The starting design is a nanobody of 116 residues, modelled against holo-[acyl-carrier-protein] synthase from Spiroplasma. It sits across a helical part of the target and reaches the neighbouring loops and strands.

Target sequence: MSKIGIDIVQIDRIKLEEKYVAQILHPDEYQFFEALTLVEAKKQFLAGRWAAKEAIFKVIDLNIAPKSISIGYKDNKPVVLTDNLSHIEISISHEKDYAVSVALNLVN

Starting design: QLQLVESGGGLVQAGGSLRLSCTASGSSALMGWFRQGPGKEREFVAVIIVRTGKTYYVDSVKGRFTISRDNAKNTLYLQMNSLKSEDTAVYYCAAMIDPLGGGFYWGKGTRVTVSS

Here is the predicted structure of the unmutated complex.
Amino acid sequence: MSKIGIDIVQIDRIKLEEKYVAQILHPDEYQFFEALTLVEAKKQFLAGRWAAKEAIFKVIDLNIAPKSISIGYKDNKPVVLTDNLSHIEISISHEKDYAVSVALNLVN
Amino acid sequence: QLQLVESGGGLVQAGGSLRLSCTASGSSALMGWFRQGPGKEREFVAVIIVRTGKTYYVDSVKGRFTISRDNAKNTLYLQMNSLKSEDTAVYYCAAMIDPLGGGFYWGKGTRVTVSS
């Protein structure tokens, strides 16, 4: 049975201290985060990644931390790169105050 | 649109070295190299953050490959040493203009063949 999950994160909740960033980001995601220069863009990025990982948690039965999920890019779209989760489709959108993400687990 | 032109691919014996180049038509926040081996998905090799020079590598190439950039020429390099047959692939230059919501722009690729 296919499952769909959605999550929304308020950007003002994001803290940029390393201990909080490390709870959200997989080590392989730092390349994207560290290429941003503006504080607001960094907060938007983290909010988007947090929303995406929370949306993923709603469509899987695994108990894993957000930092265990690696989100990268393929054909200019975000994709889940983590083994066993790469079949999950995601989309991430940012607004001034919020990030939202949807996750789709197509199970035959 | 950002244009990326790779060069430097070729045939090389195992244990040998090769240097790839990529010239970009504009600025970007990230530049890097990906590769696609025979019958495989395209995989990450290395990236460099343009502003800071910080680099990231896939584990299989650490210590053998070095990514670098010439800011004045807007040219990206990949120095590949101690080449192995599993490094045989089409190597793609990639660049990301905006890391927040963007993906990579891609070059057309340059073929590297490592013979035993």

Residues are numbered sequentially along each chain, not by an antibody scheme. The binder's Leu30, Val47, Ile49 and Tyr56 cover the target helix from Tyr30 to Ala35, while its Met96, Pro99 and Phe104 gather around target Phe32. Binder Leu100 lies against target Gln44, Phe45 and His94. Salt bridges join binder Lys54 to target Glu34 and binder Glu41 to target Lys74.

All structures and outcomes here are computed, not measured. Each trial alters the best design so far, called the incumbent, and is ranked against it.

## Trial 1: Tyr56→Met

If Tyr56→Met is engineered into the binder, the target is predicted to find it a far looser partner. Tyr56 rests against target Tyr30 and Gln31 and hydrogen-bonds to Glu34, whereas the methionine variant cannot be placed reliably on the target. Methionine offers neither a ring nor a strong polar interaction in its place, which may explain the loss.

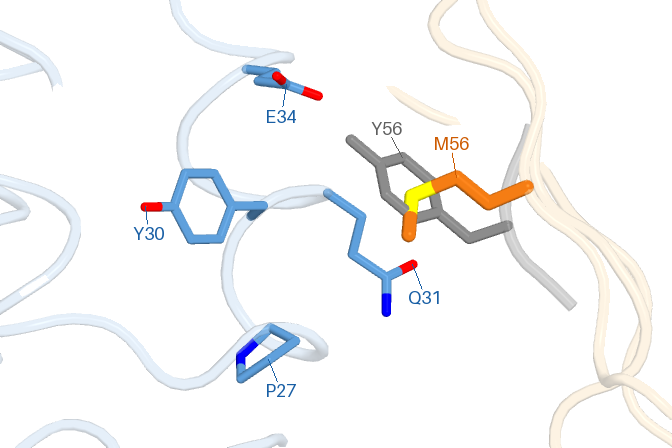
Tyr56→Met, with the old side chain in gray, the new one in orange, and target Pro27, Tyr30, Gln31 and Glu34 in blue. In every panel, a dashed line is a polar contact in that particular model; some don't hold up in repeat predictions, and the text doesn't count them.

## Trial 2: Phe104→Val

After Phe104→Val, the binder shows a loss in predicted affinity relative to the incumbent. The phenylalanine ring meets target Phe32, and its backbone hydrogen-bonds to target Asn76. With valine, no dependable complex emerges. A short, branched side chain probably cannot fill the space the ring occupies.

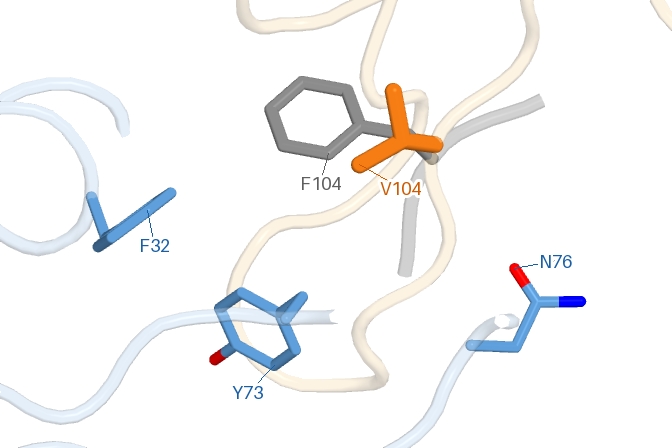
Phe104→Val beside target Phe32, Tyr73 and Asn76.

## Trial 3: Gly102→Gln

Gly102→Gln weakens modelled binding. Gly102 only grazes target Tyr73, yet with glutamine the binder's placement becomes uncertain. So slight a contact does not explain the result. Glycine allows backbone angles that other residues resist, and the binder loop may depend on that freedom.

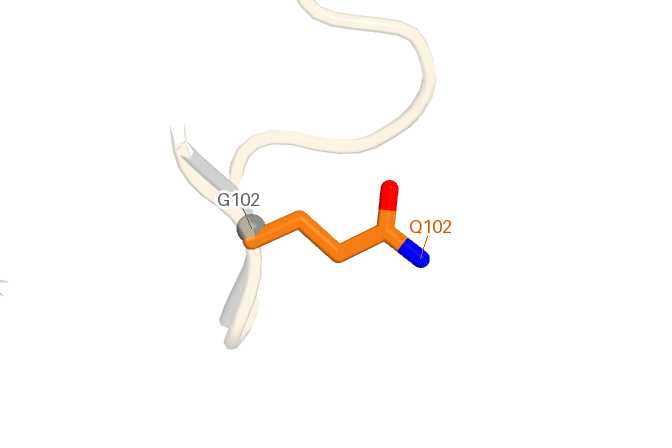
Gly102→Gln, with no target residue near enough to be drawn.

## Trial 4: Phe104→Leu

The Phe104→Leu variant shows greatly reduced binding in the prediction. The contacts with target Phe32 and Asn76 give way to an unsettled model. Leucine is nearer to phenylalanine in size than valine is, so hydrophobic bulk seems insufficient here, and a flat aromatic shape may be what counts.

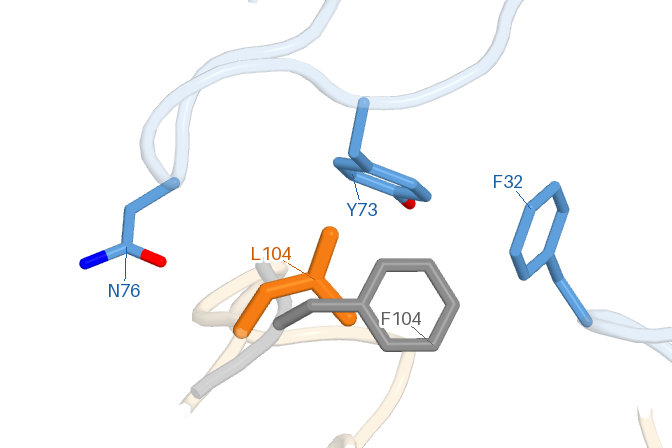
Phe104→Leu with target Phe32, Tyr73 and Asn76.

## Trial 5: Val47→Ile and Arg51→Glu

With Val47→Ile and Arg51→Glu together, the binder is expected to be a looser partner. In the incumbent, Val47 touches target Gln31 and Arg51 lies against target Thr37; the variant has no trustworthy arrangement to compare. Isoleucine might crowd the helix, or glutamate might be repelled by target Glu34, but the two effects cannot be separated.

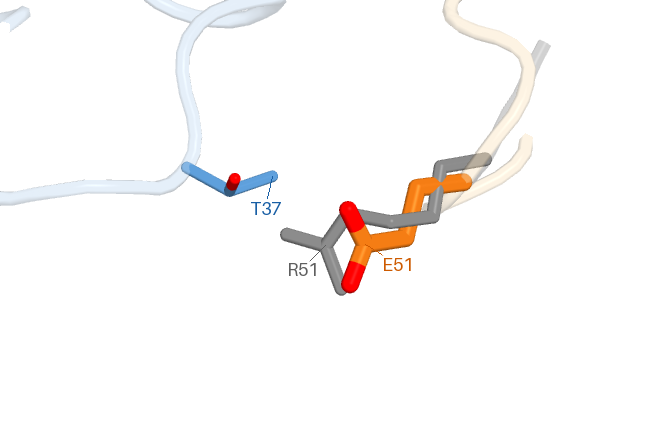
Arg51→Glu next to target Thr37.

## Trial 6: Tyr56→Asn

After Tyr56→Asn, computed affinity falls below the incumbent's, and the bound position is poorly defined. Asparagine can donate a hydrogen bond, but it is probably too short to reach target Glu34 while covering Tyr30 and Gln31 as tyrosine does.

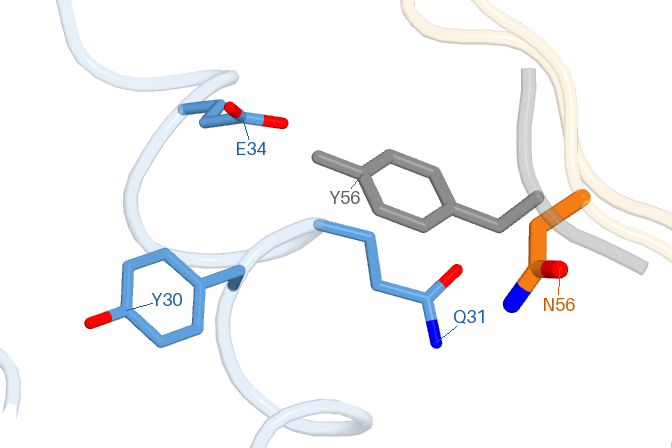
Tyr56→Asn facing target Tyr30, Gln31 and Glu34.

## Trial 7: Tyr56→Arg

Tyr56→Arg leaves predicted binding about the same. The tyrosine's contacts with target Tyr30, Gln31 and Glu34 are exchanged for a salt bridge to target Asp28. The long, positively charged side chain appears to make up the loss by finding a different acidic partner. With no gain, the starting design remains the incumbent.

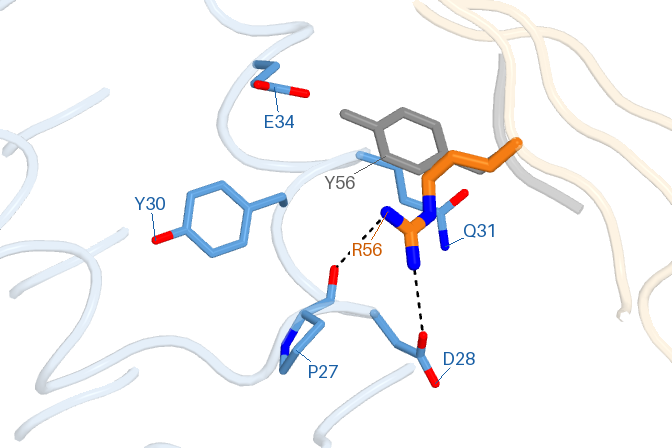
Tyr56→Arg among target Pro27, Asp28, Tyr30, Gln31 and Glu34.

## Trial 8: Gly101→Arg

The Gly101→Arg variant shows improved binding in the model. Gly101 has no consistent contact with the target, whereas arginine hydrogen-bonds to target His94. Its length and polar tip plausibly extend the interface from a position that was contributing little. The change is carried forward in a new incumbent.

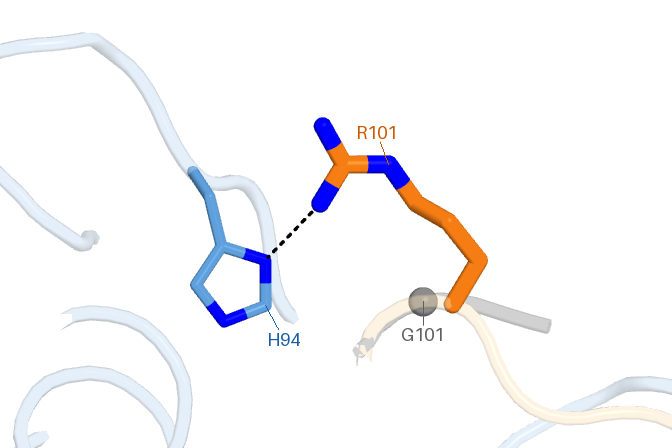
Gly101→Arg near target His94.

## Trial 9: Tyr56→Gln

Introducing Tyr56→Gln is predicted to make the binder a much looser partner. In this incumbent, Tyr56 contacts target Gln31 and hydrogen-bonds to Glu34; with glutamine, the model finds no convincing fit. Polarity alone seems inadequate, since a neutral amide supplies neither tyrosine's broad face nor arginine's charge.

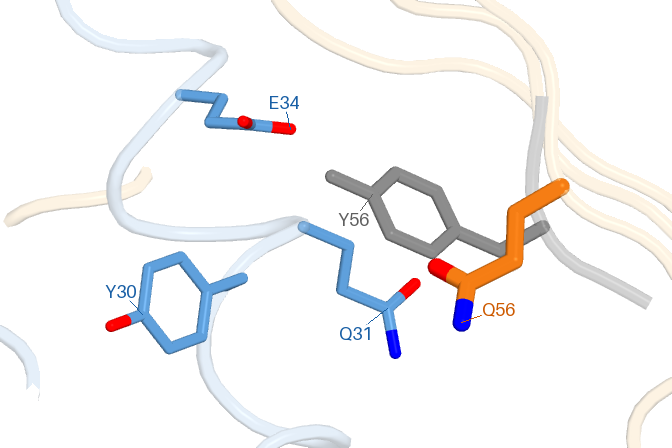
Tyr56→Gln alongside target Tyr30, Gln31 and Glu34.

## Trial 10: Pro99→Met

After Pro99→Met, the binder shows a large loss in computed affinity. Pro99 nestles against target Phe32, Ala35 and Leu36 and makes a backbone hydrogen bond to Tyr73. The methionine variant cannot be positioned with confidence. Both residues are nonpolar, so the likely difference is proline's compact ring, which fits this patch while stiffening the loop.

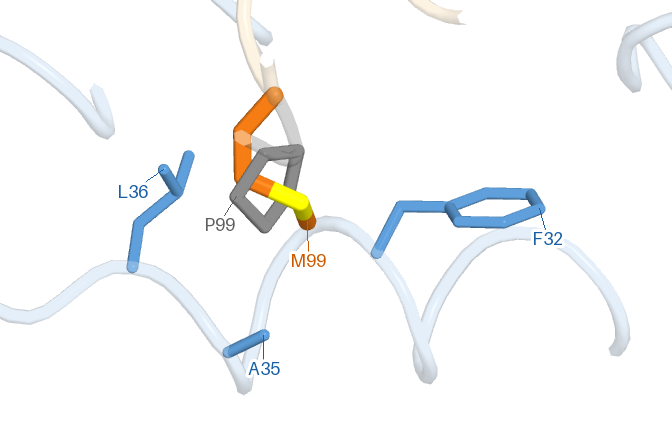
Pro99→Met with target Phe32, Ala35 and Leu36.

## Trial 11: Arg51→Ala and Phe104→Tyr

Together, Arg51→Ala and Phe104→Tyr greatly strengthen predicted binding, and both pass into the new incumbent. Where Arg51 leans on target Thr37, alanine only brushes it. Tyr104 keeps the backbone hydrogen bond to target Asn76 but lacks phenylalanine's close contact with Phe32.

These contacts do not account for the gain. Removing a long, flexible side chain may help, as may adding a hydroxyl to the ring, but neither change can be credited alone.

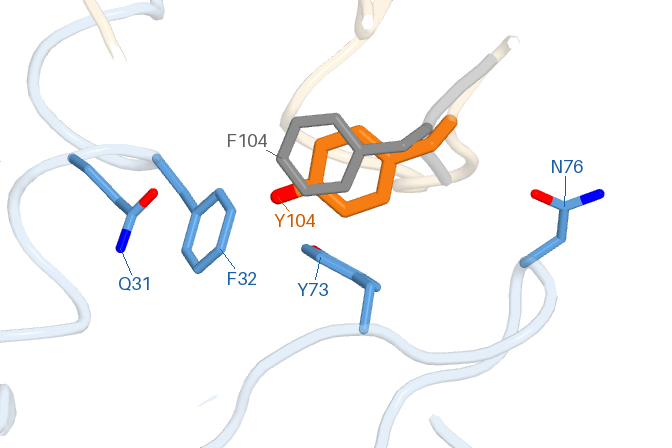
Phe104→Tyr amid target Gln31, Phe32, Tyr73 and Asn76.

## Trial 12: Ile49→Trp

The Ile49→Trp variant shows sharply reduced binding in the model. Ile49 sits against Glu34 and Ala35 of the target helix, and tryptophan leaves the complex without a reliable geometry. Its large double ring probably finds too little room between the two proteins.

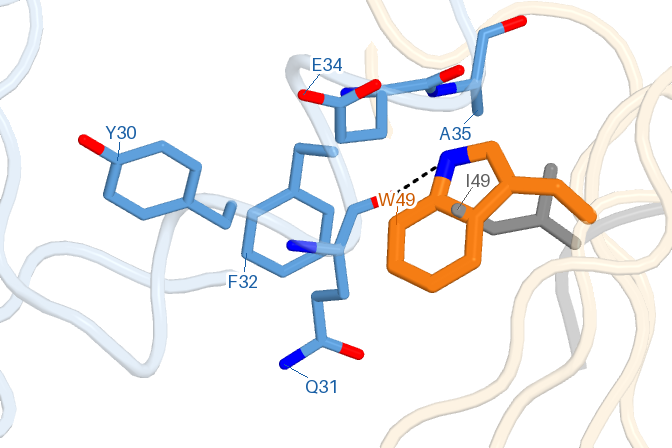
Ile49→Trp beside target Tyr30, Gln31, Phe32, Glu34 and Ala35.

## Trial 13: Ile49→Ser

If Ile49→Ser is made instead, the target is expected to find the binder an essentially unchanged partner. Isoleucine's packing against target Glu34 and Ala35 dwindles to a light touch at little apparent cost. This position therefore seems more sensitive to excess bulk than to lost contact. The incumbent keeps Ile49.

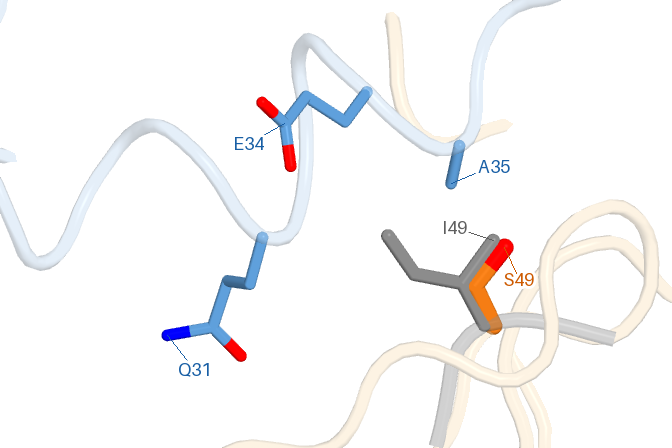
Ile49→Ser facing target Gln31, Glu34 and Ala35.

## Trial 14: Ala51→Ser

After Ala51→Ser, the binder gains predicted affinity and becomes the incumbent. Serine, like alanine, only skims target Thr37, but elsewhere binder Tyr104 now settles against target Tyr73. A small polar group may suit this lightly contacting position, and the new ring contact suggests a subtle shift in how the binder sits.

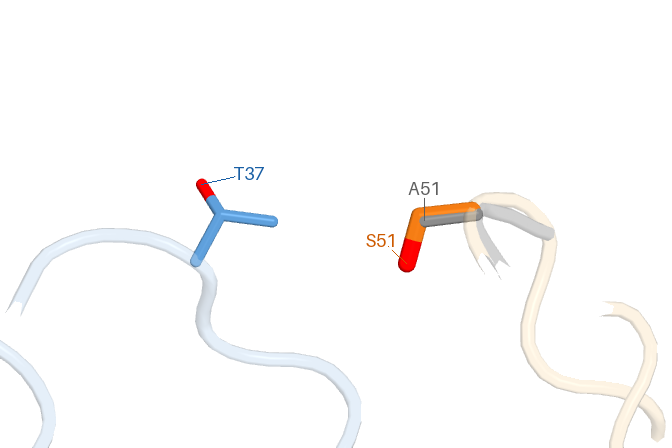
Ala51→Ser next to target Thr37.

## Trial 15: Gly102→Tyr

Gly102→Tyr severely weakens modelled binding. For all its size, tyrosine makes only the same marginal contact with target Tyr73 as glycine. Meanwhile binder Pro99 loses its packing with target Ala35, and binder Leu100 loses its backbone hydrogen bond to target Tyr73. A side chain at 102 seems to distort the loop, which would also fit the glutamine result.

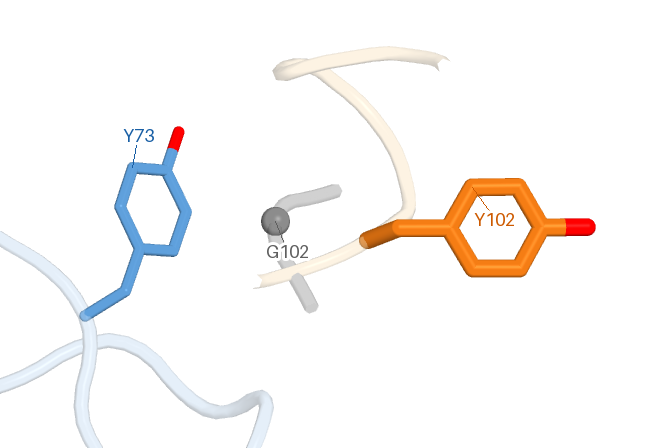
Gly102→Tyr near target Tyr73.

## Trial 16: Arg101→Ser

The Arg101→Ser variant shows reduced binding in the prediction. In this incumbent, Arg101 lightly touches target Tyr73, Asn76 and His94, while serine reaches only Tyr73. That target residue also loses its hydrogen bond with the backbone of binder Leu100 and its packing with binder Tyr104. Arginine may therefore help mainly by steadying its neighbours.

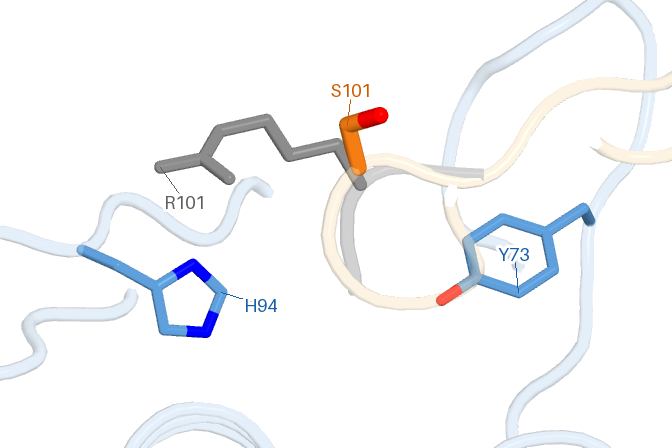
Arg101→Ser with target Tyr73 and His94.

## Trial 17: Leu100→Ser

With Leu100→Ser, the binder is predicted to be a far looser partner. Leucine fits against target Gln44, Phe45 and His94, with its backbone bonded to Tyr73; serine trades all of this for contact with target Leu36. Binder Tyr104 also stops packing against target Tyr73, although binder Leu30 gains contact with target Gln31. A small polar side chain presumably leaves the hydrophobic surface around Phe45 poorly covered.

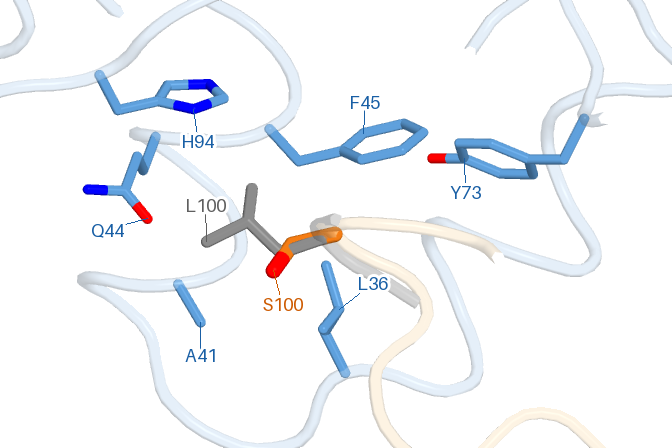
Leu100→Ser among target Leu36, Ala41, Gln44, Phe45, Tyr73 and His94.

## Trial 18: Arg101→Phe

After Arg101→Phe, computed affinity drops relative to the incumbent. Phenylalanine retains arginine's glancing contacts with target Tyr73 and Asn76 but not with His94, and the backbone bond from binder Leu100 to target Tyr73 disappears. Bulk alone does not appear to replace arginine's reach and charged, hydrogen-bonding tip, and Arg101 stays.

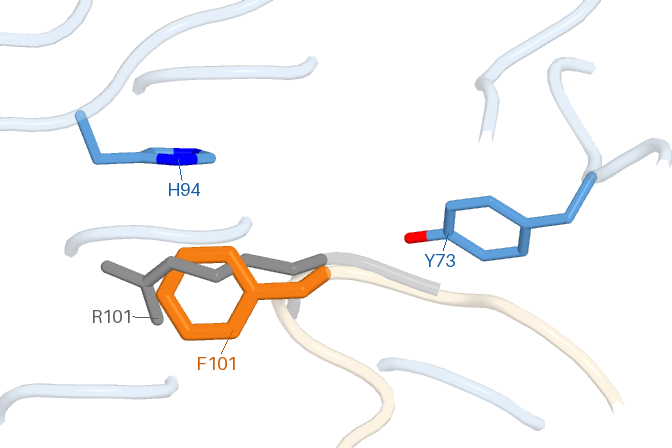
Arg101→Phe beside target Tyr73 and His94.

## The final design and what the target favors

The best design of the series comes from trial 14 and differs from the start by Arg51→Ser, Gly101→Arg and Phe104→Tyr. It is predicted to bind far better than the starting design, with a confidently modelled interface. In the final model, binder Tyr104 lies against target Tyr73 and shares a backbone-to-backbone hydrogen bond with target Asp75.

Final design: QLQLVESGGGLVQAGGSLRLSCTASGSSALMGWFRQGPGKEREFVAVIIVSTGKTYYVDSVKGRFTISRDNAKNTLYLQMNSLKSEDTAVYYCAAMIDPLRGGYYWGKGTRVTVSS

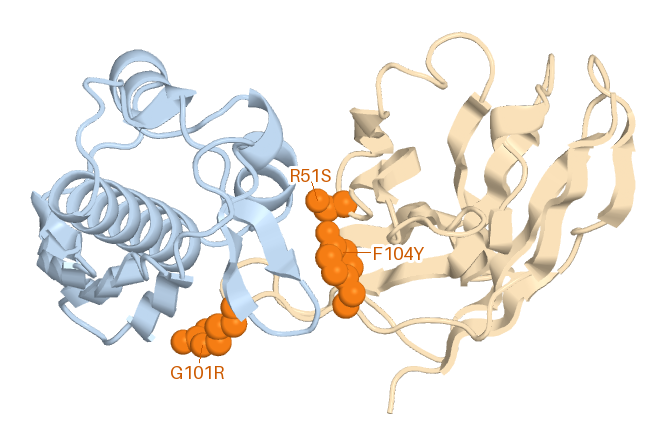
The whole final complex, with the target in pale blue, the binder in pale orange, and the side chains that differ from the start as orange spheres.

The predictions favor an interface carried largely by the binder loop from 99 to 104. They prefer compact, rigid proline at 99 against target Phe32, Ala35 and Leu36, and hydrophobic leucine at 100 against target Gln44, Phe45 and His94, with both backbones bonded to target Tyr73. Arginine fares better at 101 than glycine, serine or phenylalanine. Position 102 is best left as glycine, and 104 favors an aromatic ring over valine or leucine.

Along the target helix, the predictions favor tyrosine at binder position 56, where it combines packing with a hydrogen bond to target Glu34. Arginine is a comparable alternative that pairs with target Asp28. Binder position 49 accepts isoleucine or serine, and small, polar serine improves on alanine at 51. The substitutions to avoid, on these predictions, are methionine or a neutral amide at 56, a bulky ring at 49, and those likely to reshape the loop at 99 or 102 or strip away its hydrophobic contact at 100.